Side-chain changes in a minibinder against Bacteroidota thioredoxin

The starting design is an 81-residue minibinder that rests its first and third helices against thioredoxin from Bacteroidota. Nothing here was measured experimentally; structures and binding effects alike are computational predictions.

Target sequence: MTQVTDSNYKEILSANAVCMFDFSATWCGPCKKLAPIVEEVAKEYEGRAFVGKVDVDDSPEFTDLVGVRNVPTVVFYKNGELQADRLIGASDKSALTAKLNALL

Starting design: VNVHHHGSFSYLTELIEDVNSAEDIIRLIIEAIREFRREMREVASSSGSSRVRRRRRRRLIRRFRFMLNYLLNKLLEELNQ

Predicted structure:
């Protein structure tokens, strides 16, 4: 799964019509539980949506731009626009795929 | 479980994952504050440039804010049952 950073998020947004970003931290237990689920979604949506992970400690610019205040938080972009719907806290795969399907 | 000052936010986050009562959540908030204060004192006394120390302080404050926000949200959920 691709790591999204302050140095690459703009390119990712310009290259992908639909994006899902998992904002996480290495010290975050719930983030560790969500990670394999996000990885499954990334594989399932390869070629249709970009799915990546953002470390809030390492990428403060993108984190602040998106307005993430809690980890884990999953956000969605469509055509370079941040979507209002986001998933804060623990999520299951069906919640993630439902949001992605609504944007495709 | 009361875990005194073993120096890692990752250890605290493991304990946070398992909490299910308001009392335990409050205890973890207190421990997170103590650990944050300890880490800030370590940065203040560390060697290096003022720019390096300022960057390290900002990382600690950001991490502490995220953890505190998580714990406070968990506490509010518990109190609203």
């Amino acid at each position: 799964m691709t790591q999204v950073t302050d140095s690459n998020y703009k390119e990712i947004l310009s290259a992908n019509a639909v994006c899902m970003f998992d904002f996480s931290a290495t010290w975050c237990g719930p983030c560790k539980k969500l990670a394999p689920i996000v990885e499954e979604v990334a594989k399932e949506y390869e070629g249709r949506a970009f799915v990546g992970k953002v470390d809030v400690d390492d990428s403060p610019e993108f984190t602040d731009l998106v307005g993430v205040r809690n980890v884990p938080t999953v956000v969605f972009y469509k055509n370079g626009e941040l979507q209002a719907d986001r998933l804060i806290g623990a999520s299951d795969k069906s919640a993630l795929t439902a949001k992605l399907n609504a944007l495709l | 479980v009361n875990v005194h000052h073993h120096g890692s936010f990752s250890y605290l986050t493991e304990l946070i994952e398992d909490v299910n009562s308001a009392e335990d959540i409050i205890r973890l908030i207190i421990e997170a504050i103590r650990e944050f204060r300890r880490e800030m004192r370590e940065v203040a006394s560390s060697s290096g440039s003022s720019r390096v120390r300022r960057r390290r302080r900002r990382r600690l404050i950001r991490r502490f804010r995220f953890m505190l926000n998580y714990l406070l949200n968990k506490l509010l959920e518990e109190l609203n049952q």

On binder helix 3, Phe66 lies among target Trp27, Val56 and the loop from Val68 to Val71. Binder Arg63 and Met67 also meet that tryptophan, while Tyr70 leans on target Pro30. Binder Arg59 and Arg62 form salt bridges with target Asp58 and Asp64, and binder Asn69 and Asn73 hydrogen-bond to the target's Arg69 backbone and Asn70, respectively. From helix 1, Thr13 touches target Trp27 and Glu17 pairs with target Lys33. Each mutant is built on the best design so far and compared with it.

1. What does M67L do on helix 3? Prediction: It performs about like the starting design in silico. Leucine lies against target Trp27 as methionine does, suggesting that either hydrophobic side chain suits the ring. New contacts from binder Ser10 to target Trp27 and binder Glu14 to target Lys32 bring no clear advantage, and Met67 stays.

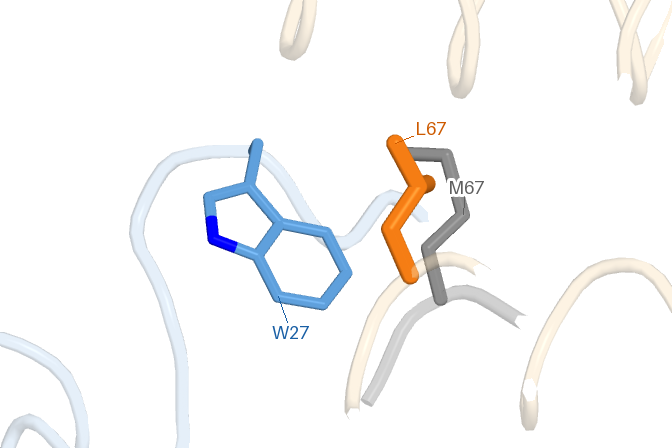
M67L beside target Trp27, with the old side chain gray, the new one orange and target residues blue. In every panel, a dashed line is a polar contact in that particular model; a bond that most other predictions lack is treated as absent in the text.

2. How does Y70I, further along helix 3, fare? Prediction: Expected affinity is essentially unchanged. Tyrosine rests on target Pro30, but the isoleucine mutant cannot be placed reliably, so contacts do not explain the tie. Tyr70 is retained.

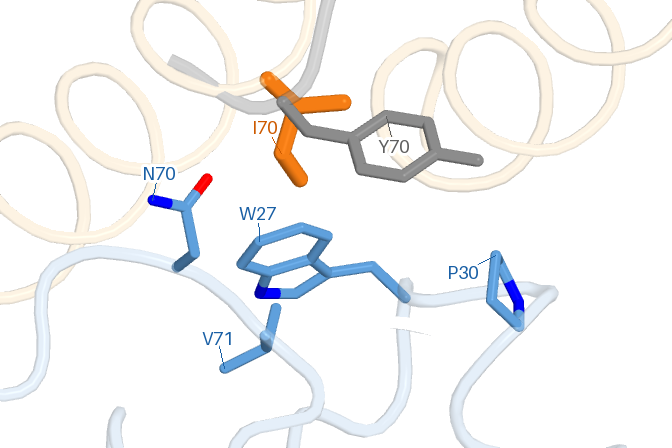
Y70I with target Trp27, Pro30, Asn70 and Val71.

3. What follows from F66L in the middle of the interface? Prediction: The modelled complex is about as stable as before. Leucine keeps phenylalanine's contacts with target Trp27, Val56, Val68, Arg69 and Asn70, but misses Val71, while other contacts rearrange. An aromatic ring seems unnecessary here, though the change is not adopted.

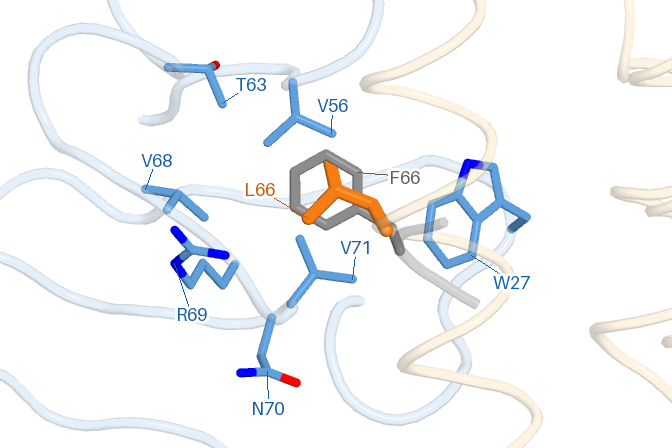
F66L among target Trp27, Val56, Thr63 and Val68 through Val71.

4. What is the effect of E14D on helix 1? Prediction: The mutant is level with the starting design in silico. Glutamate and the shorter aspartate both only graze target Lys32, so there is probably little to gain or lose. Glu14 remains.

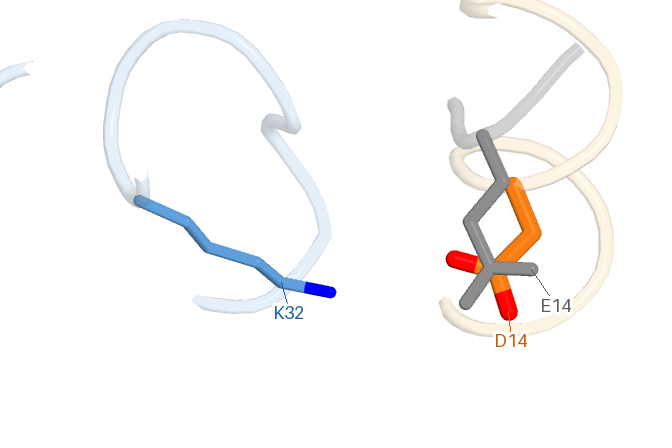
E14D near target Lys32.

5. How does the complex respond to R63P on helix 3? Prediction: The change is predicted to destabilize it and is discarded. Arginine lies against target Trp27, whereas the mutant's placement is uncertain. Proline lacks the backbone amide hydrogen needed for helical hydrogen bonding, so it may distort the main binding helix.

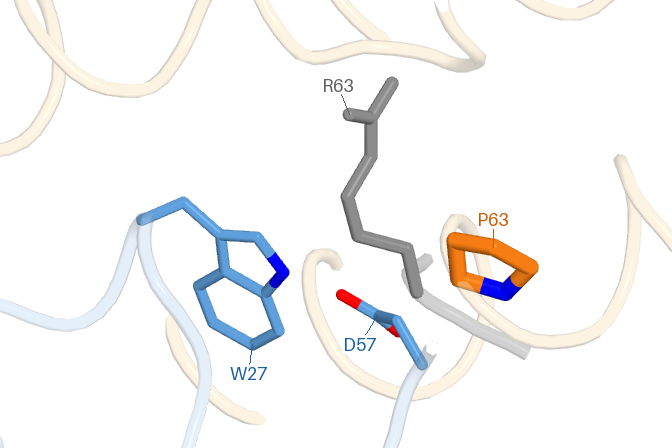
R63P with target Trp27 and Asp57.

6. What happens with F66I? Prediction: It outperforms the starting design in silico and becomes the best design so far. The binder shifts, with isoleucine touching target Trp27, Val56, Arg69 and Val71, the last of which leucine misses. Binder Phe9, Ile16 and Glu17 gain contacts with target Asp57, Trp27 and Lys32, respectively, while losses include binder Thr13's hydrogen bond and Arg59's salt bridge. A compact side chain branched near the backbone may let the helices settle more favorably.

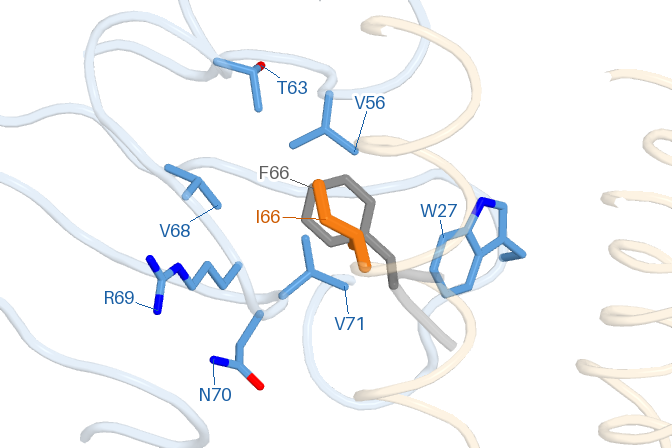
F66I among target Trp27, Val56, Thr63 and Val68 through Val71.

7. With Ile66 in the binder, what does M67D do? Prediction: It is expected to reduce affinity sharply and is dropped. No dependable arrangement emerges for the mutant. A likely cause is that a short, charged aspartate cannot replace methionine's nonpolar contact with target Trp27.

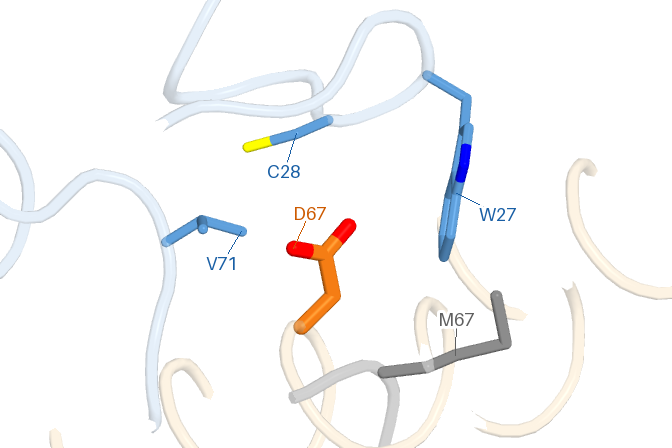
M67D with target Trp27, Cys28 and Val71.

8. How does M67R compare with the best design so far? Prediction: It underperforms by a wide margin in silico, and its geometry is also unresolved. With leucine tolerated earlier and both charges disfavored, target Trp27 appears to prefer an uncharged, hydrophobic neighbor here. The binder keeps Met67.

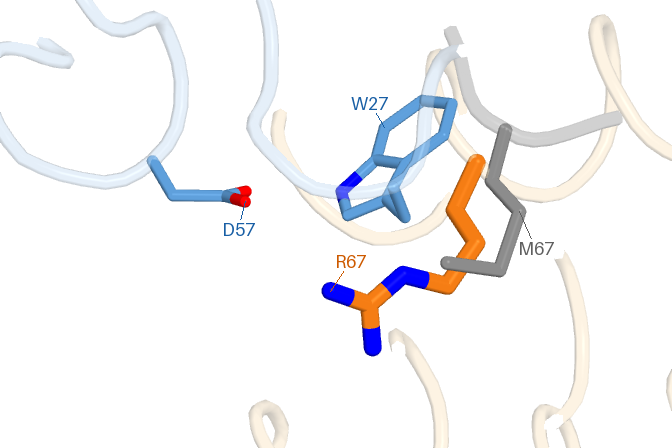
M67R with target Trp27 and Asp57.

9. What comes of E17A on helix 1? Prediction: The change is expected to enhance affinity and is carried forward. Glutamate's salt bridge to target Lys32 disappears, and alanine only brushes target Trp27, so the contacts do not account for the gain. Alanine's helix preference may help, as may removing a charge near the tryptophan.

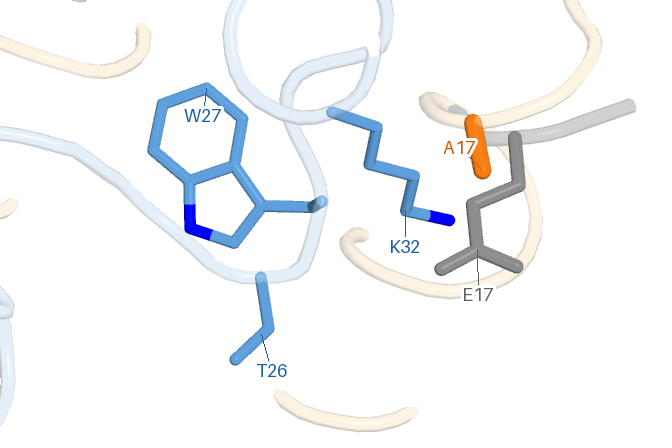
E17A with target Thr26, Trp27 and Lys32.

10. On the design carrying F66I and E17A, how does R62F fare? Prediction: It underperforms in silico, so Arg62 stays on helix 3. Arginine touches target Pro60, Thr63 and Asp64, forms a salt bridge with that aspartate and hydrogen-bonds to the target's Val56 backbone. Phenylalanine retains only packing against Asp64. The lost interactions probably outweigh a new salt bridge from binder Arg58 to the same aspartate.

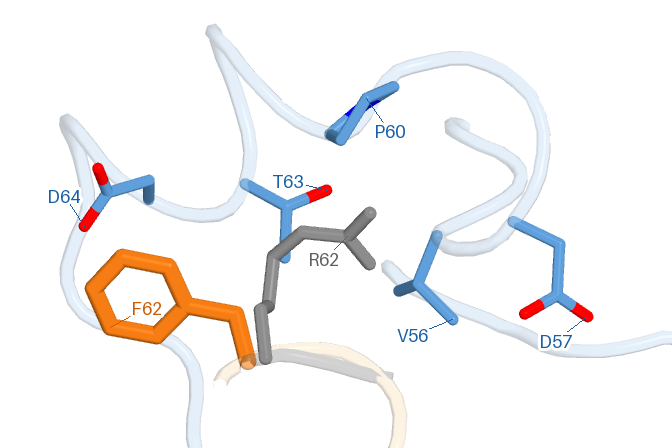
R62F with target Val56, Asp57, Pro60, Thr63 and Asp64.

11. What does the charge reversal R59E do on helix 3? Prediction: It is predicted to destabilize the complex and is set aside. Both side chains touch target Pro60, and binder Arg63 even gains a salt bridge to target Asp57. Contacts alone leave the result unexplained, but nearby target Glu61 and Asp64 may repel another acid.

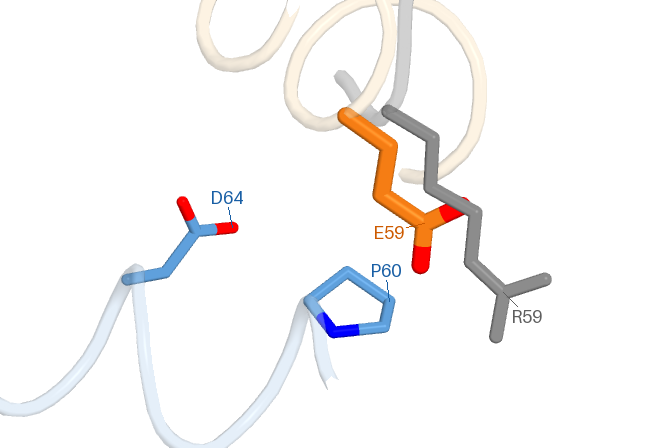
R59E beside target Pro60 and Asp64.

12. What is the outcome of I66Y? Prediction: A large reduction in affinity is expected, and Ile66 is retained. Isoleucine fits among target Trp27, Val56, Arg69 and Val71, while tyrosine has no trustworthy placement. Its bulk and hydroxyl together may be hard to accommodate at a site that accepts phenylalanine but favors isoleucine.

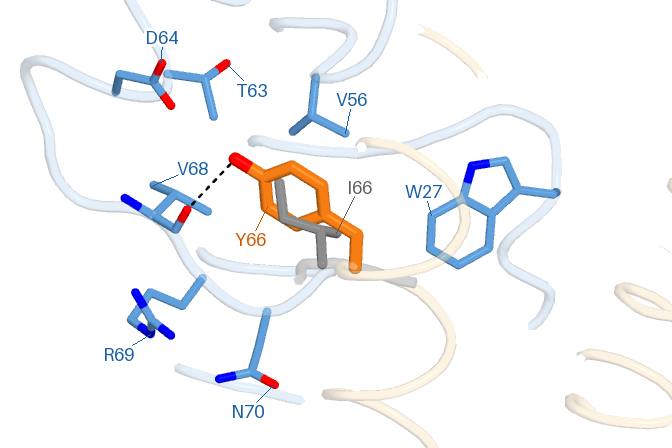
I66Y among target Trp27, Val56, Thr63, Asp64 and Val68 through Asn70.

13. How does R59L affect the complex? Prediction: Leucine is predicted to stabilize it and joins the best design so far. Packing extends from target Pro60 to Glu61 and Asp64, and binder Arg55 and Arg58 form salt bridges with those two acids. Binder Arg62 loses target Val56 and Pro60, and binder Tyr70 leaves target Pro30. Leucine plausibly covers this target helix better while its neighbors satisfy the charges.

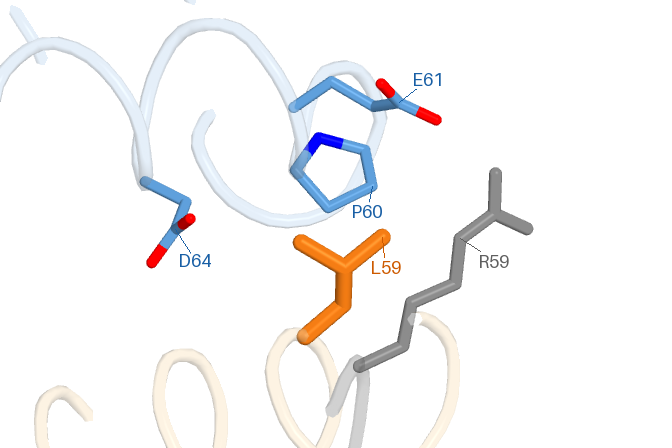
R59L against target Pro60, Glu61 and Asp64.

14. With Leu59 now in the binder, what does Y70H do? Prediction: The mutant underperforms in silico and is not kept. Tyrosine now lies against target Trp27 and Cys28 and hydrogen-bonds to the target's Gly29 backbone. Histidine preserves the packing but not the bond, suggesting that the reach of tyrosine's hydroxyl matters in this arrangement.

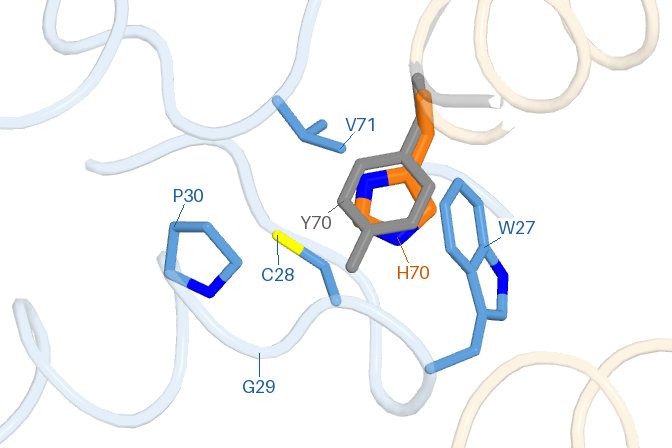
Y70H with target Trp27, Cys28, Gly29, Pro30 and Val71.

15. What about Y70V? Prediction: Strong destabilization is predicted, so Tyr70 stays. Valine touches target Trp27 but loses Cys28 and the Gly29 bond, and binder Met67 also parts from the tryptophan. Valine is probably too short. The neutral Y70I result comes from the starting design, where tyrosine has different contacts, so this position's importance may depend on how the binder sits.

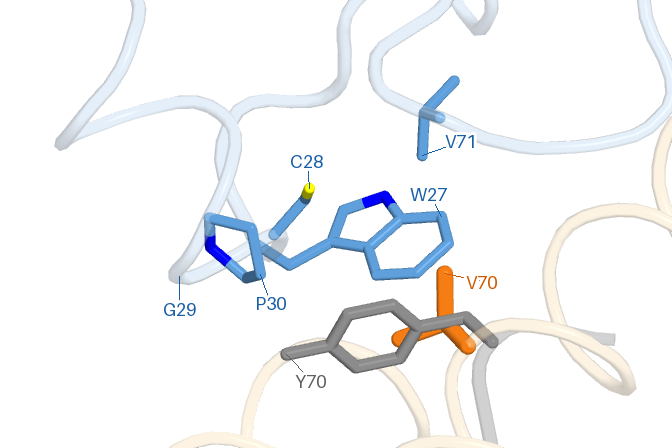
Y70V with target Trp27, Cys28, Gly29, Pro30 and Val71.

16. What do R58K and R62F do together on helix 3? Prediction: The pair underperforms heavily in silico, and neither is adopted. Lysine keeps Arg58's salt bridge to target Asp64 but loses its packing. Phenylalanine touches target Thr63, Asp64 and Val68 without Arg62's salt bridge or its present hydrogen bond to the Val68 backbone. R62F alone is unfavorable on an earlier design, but each change's share here is unknown.

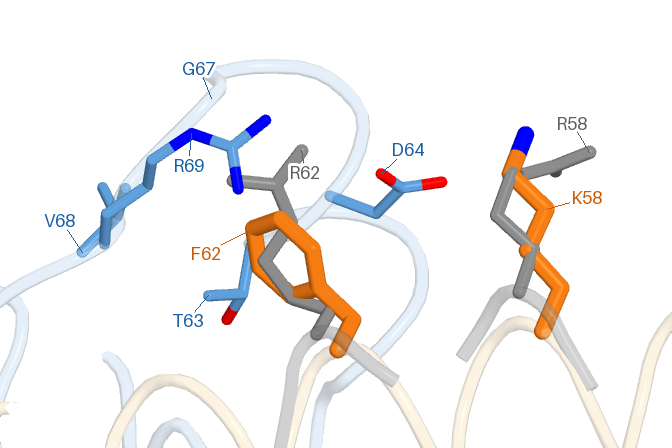
R58K and R62F with target Thr63, Asp64, Gly67, Val68 and Arg69.

17. How does N73T, toward the end of helix 3, perform? Prediction: It is expected to reduce affinity, and Asn73 remains. Asparagine by now makes only glancing contact with target Asn70, and threonine makes no lasting contact at all. So small a loss explains little; threonine's branching may also suit this stretch of helix poorly.

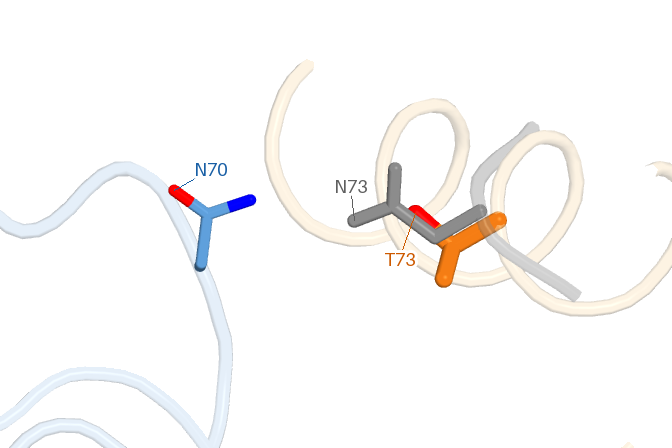
N73T near target Asn70.

18. What results from S10R on helix 1 combined with R62T on helix 3? Prediction: The mutant outperforms the best design so far in silico, and both changes are kept. Neither serine nor arginine at position 10 holds a steady target contact. Threonine gives up Arg62's salt bridge and backbone bond, yet still touches target Thr63 and Asp64 and hydrogen-bonds to the latter, which phenylalanine cannot do. Binder Arg65 meets target Arg69, while binder Ile66 leaves target Trp27. A compact polar contact may help, but neither change is tested alone.

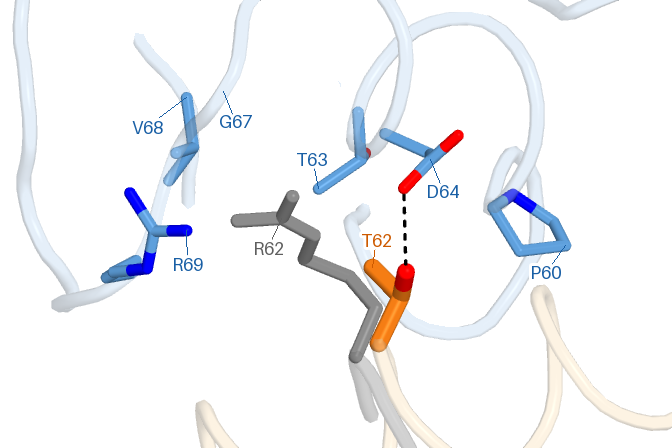
R62T with target Pro60, Thr63, Asp64, Gly67, Val68 and Arg69.

The best design overall carries S10R, E17A, R59L, R62T and F66I. It far outperforms the starting design in silico, and its interface is modelled with confidence.

Final design: VNVHHHGSFRYLTELIADVNSAEDIIRLIIEAIREFRREMREVASSSGSSRVRRRRRRLLITRFRIMLNYLLNKLLEELNQ

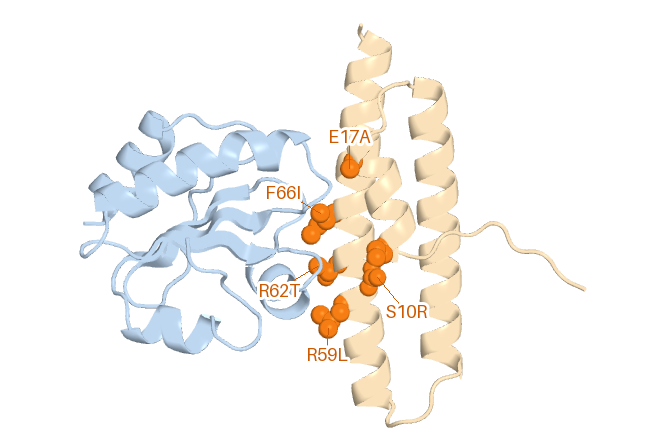
The whole final complex, with the target pale blue, the binder pale orange and side chains that differ from the start as orange spheres.

The predictions favor a hydrophobic center on binder helix 3. Isoleucine is the best side chain tried at position 66, against target Val56, Val68, Arg69 and Val71, and methionine or leucine suits position 67, against target Trp27. Binder Thr13, Ile16 and Ala17 also cover that tryptophan. In the final arrangement, binder position 70 favors tyrosine, which reaches the target's Gly29 backbone. Binder Asn69 bonds to the target's Arg69 backbone, and asparagine is preferred over threonine at binder position 73.

Along the target's acidic helix, the predictions favor leucine at binder position 59, with binder Arg55 and Arg58 pairing with target Glu61 and Asp64. Binder position 62 appears to want a hydrogen-bond donor for that aspartate, either arginine or, in combination with S10R, threonine. The predictions argue against giving the binder a charge at 67, tyrosine at 66, proline at 63, phenylalanine at 62, glutamate at 59, or histidine or valine at 70.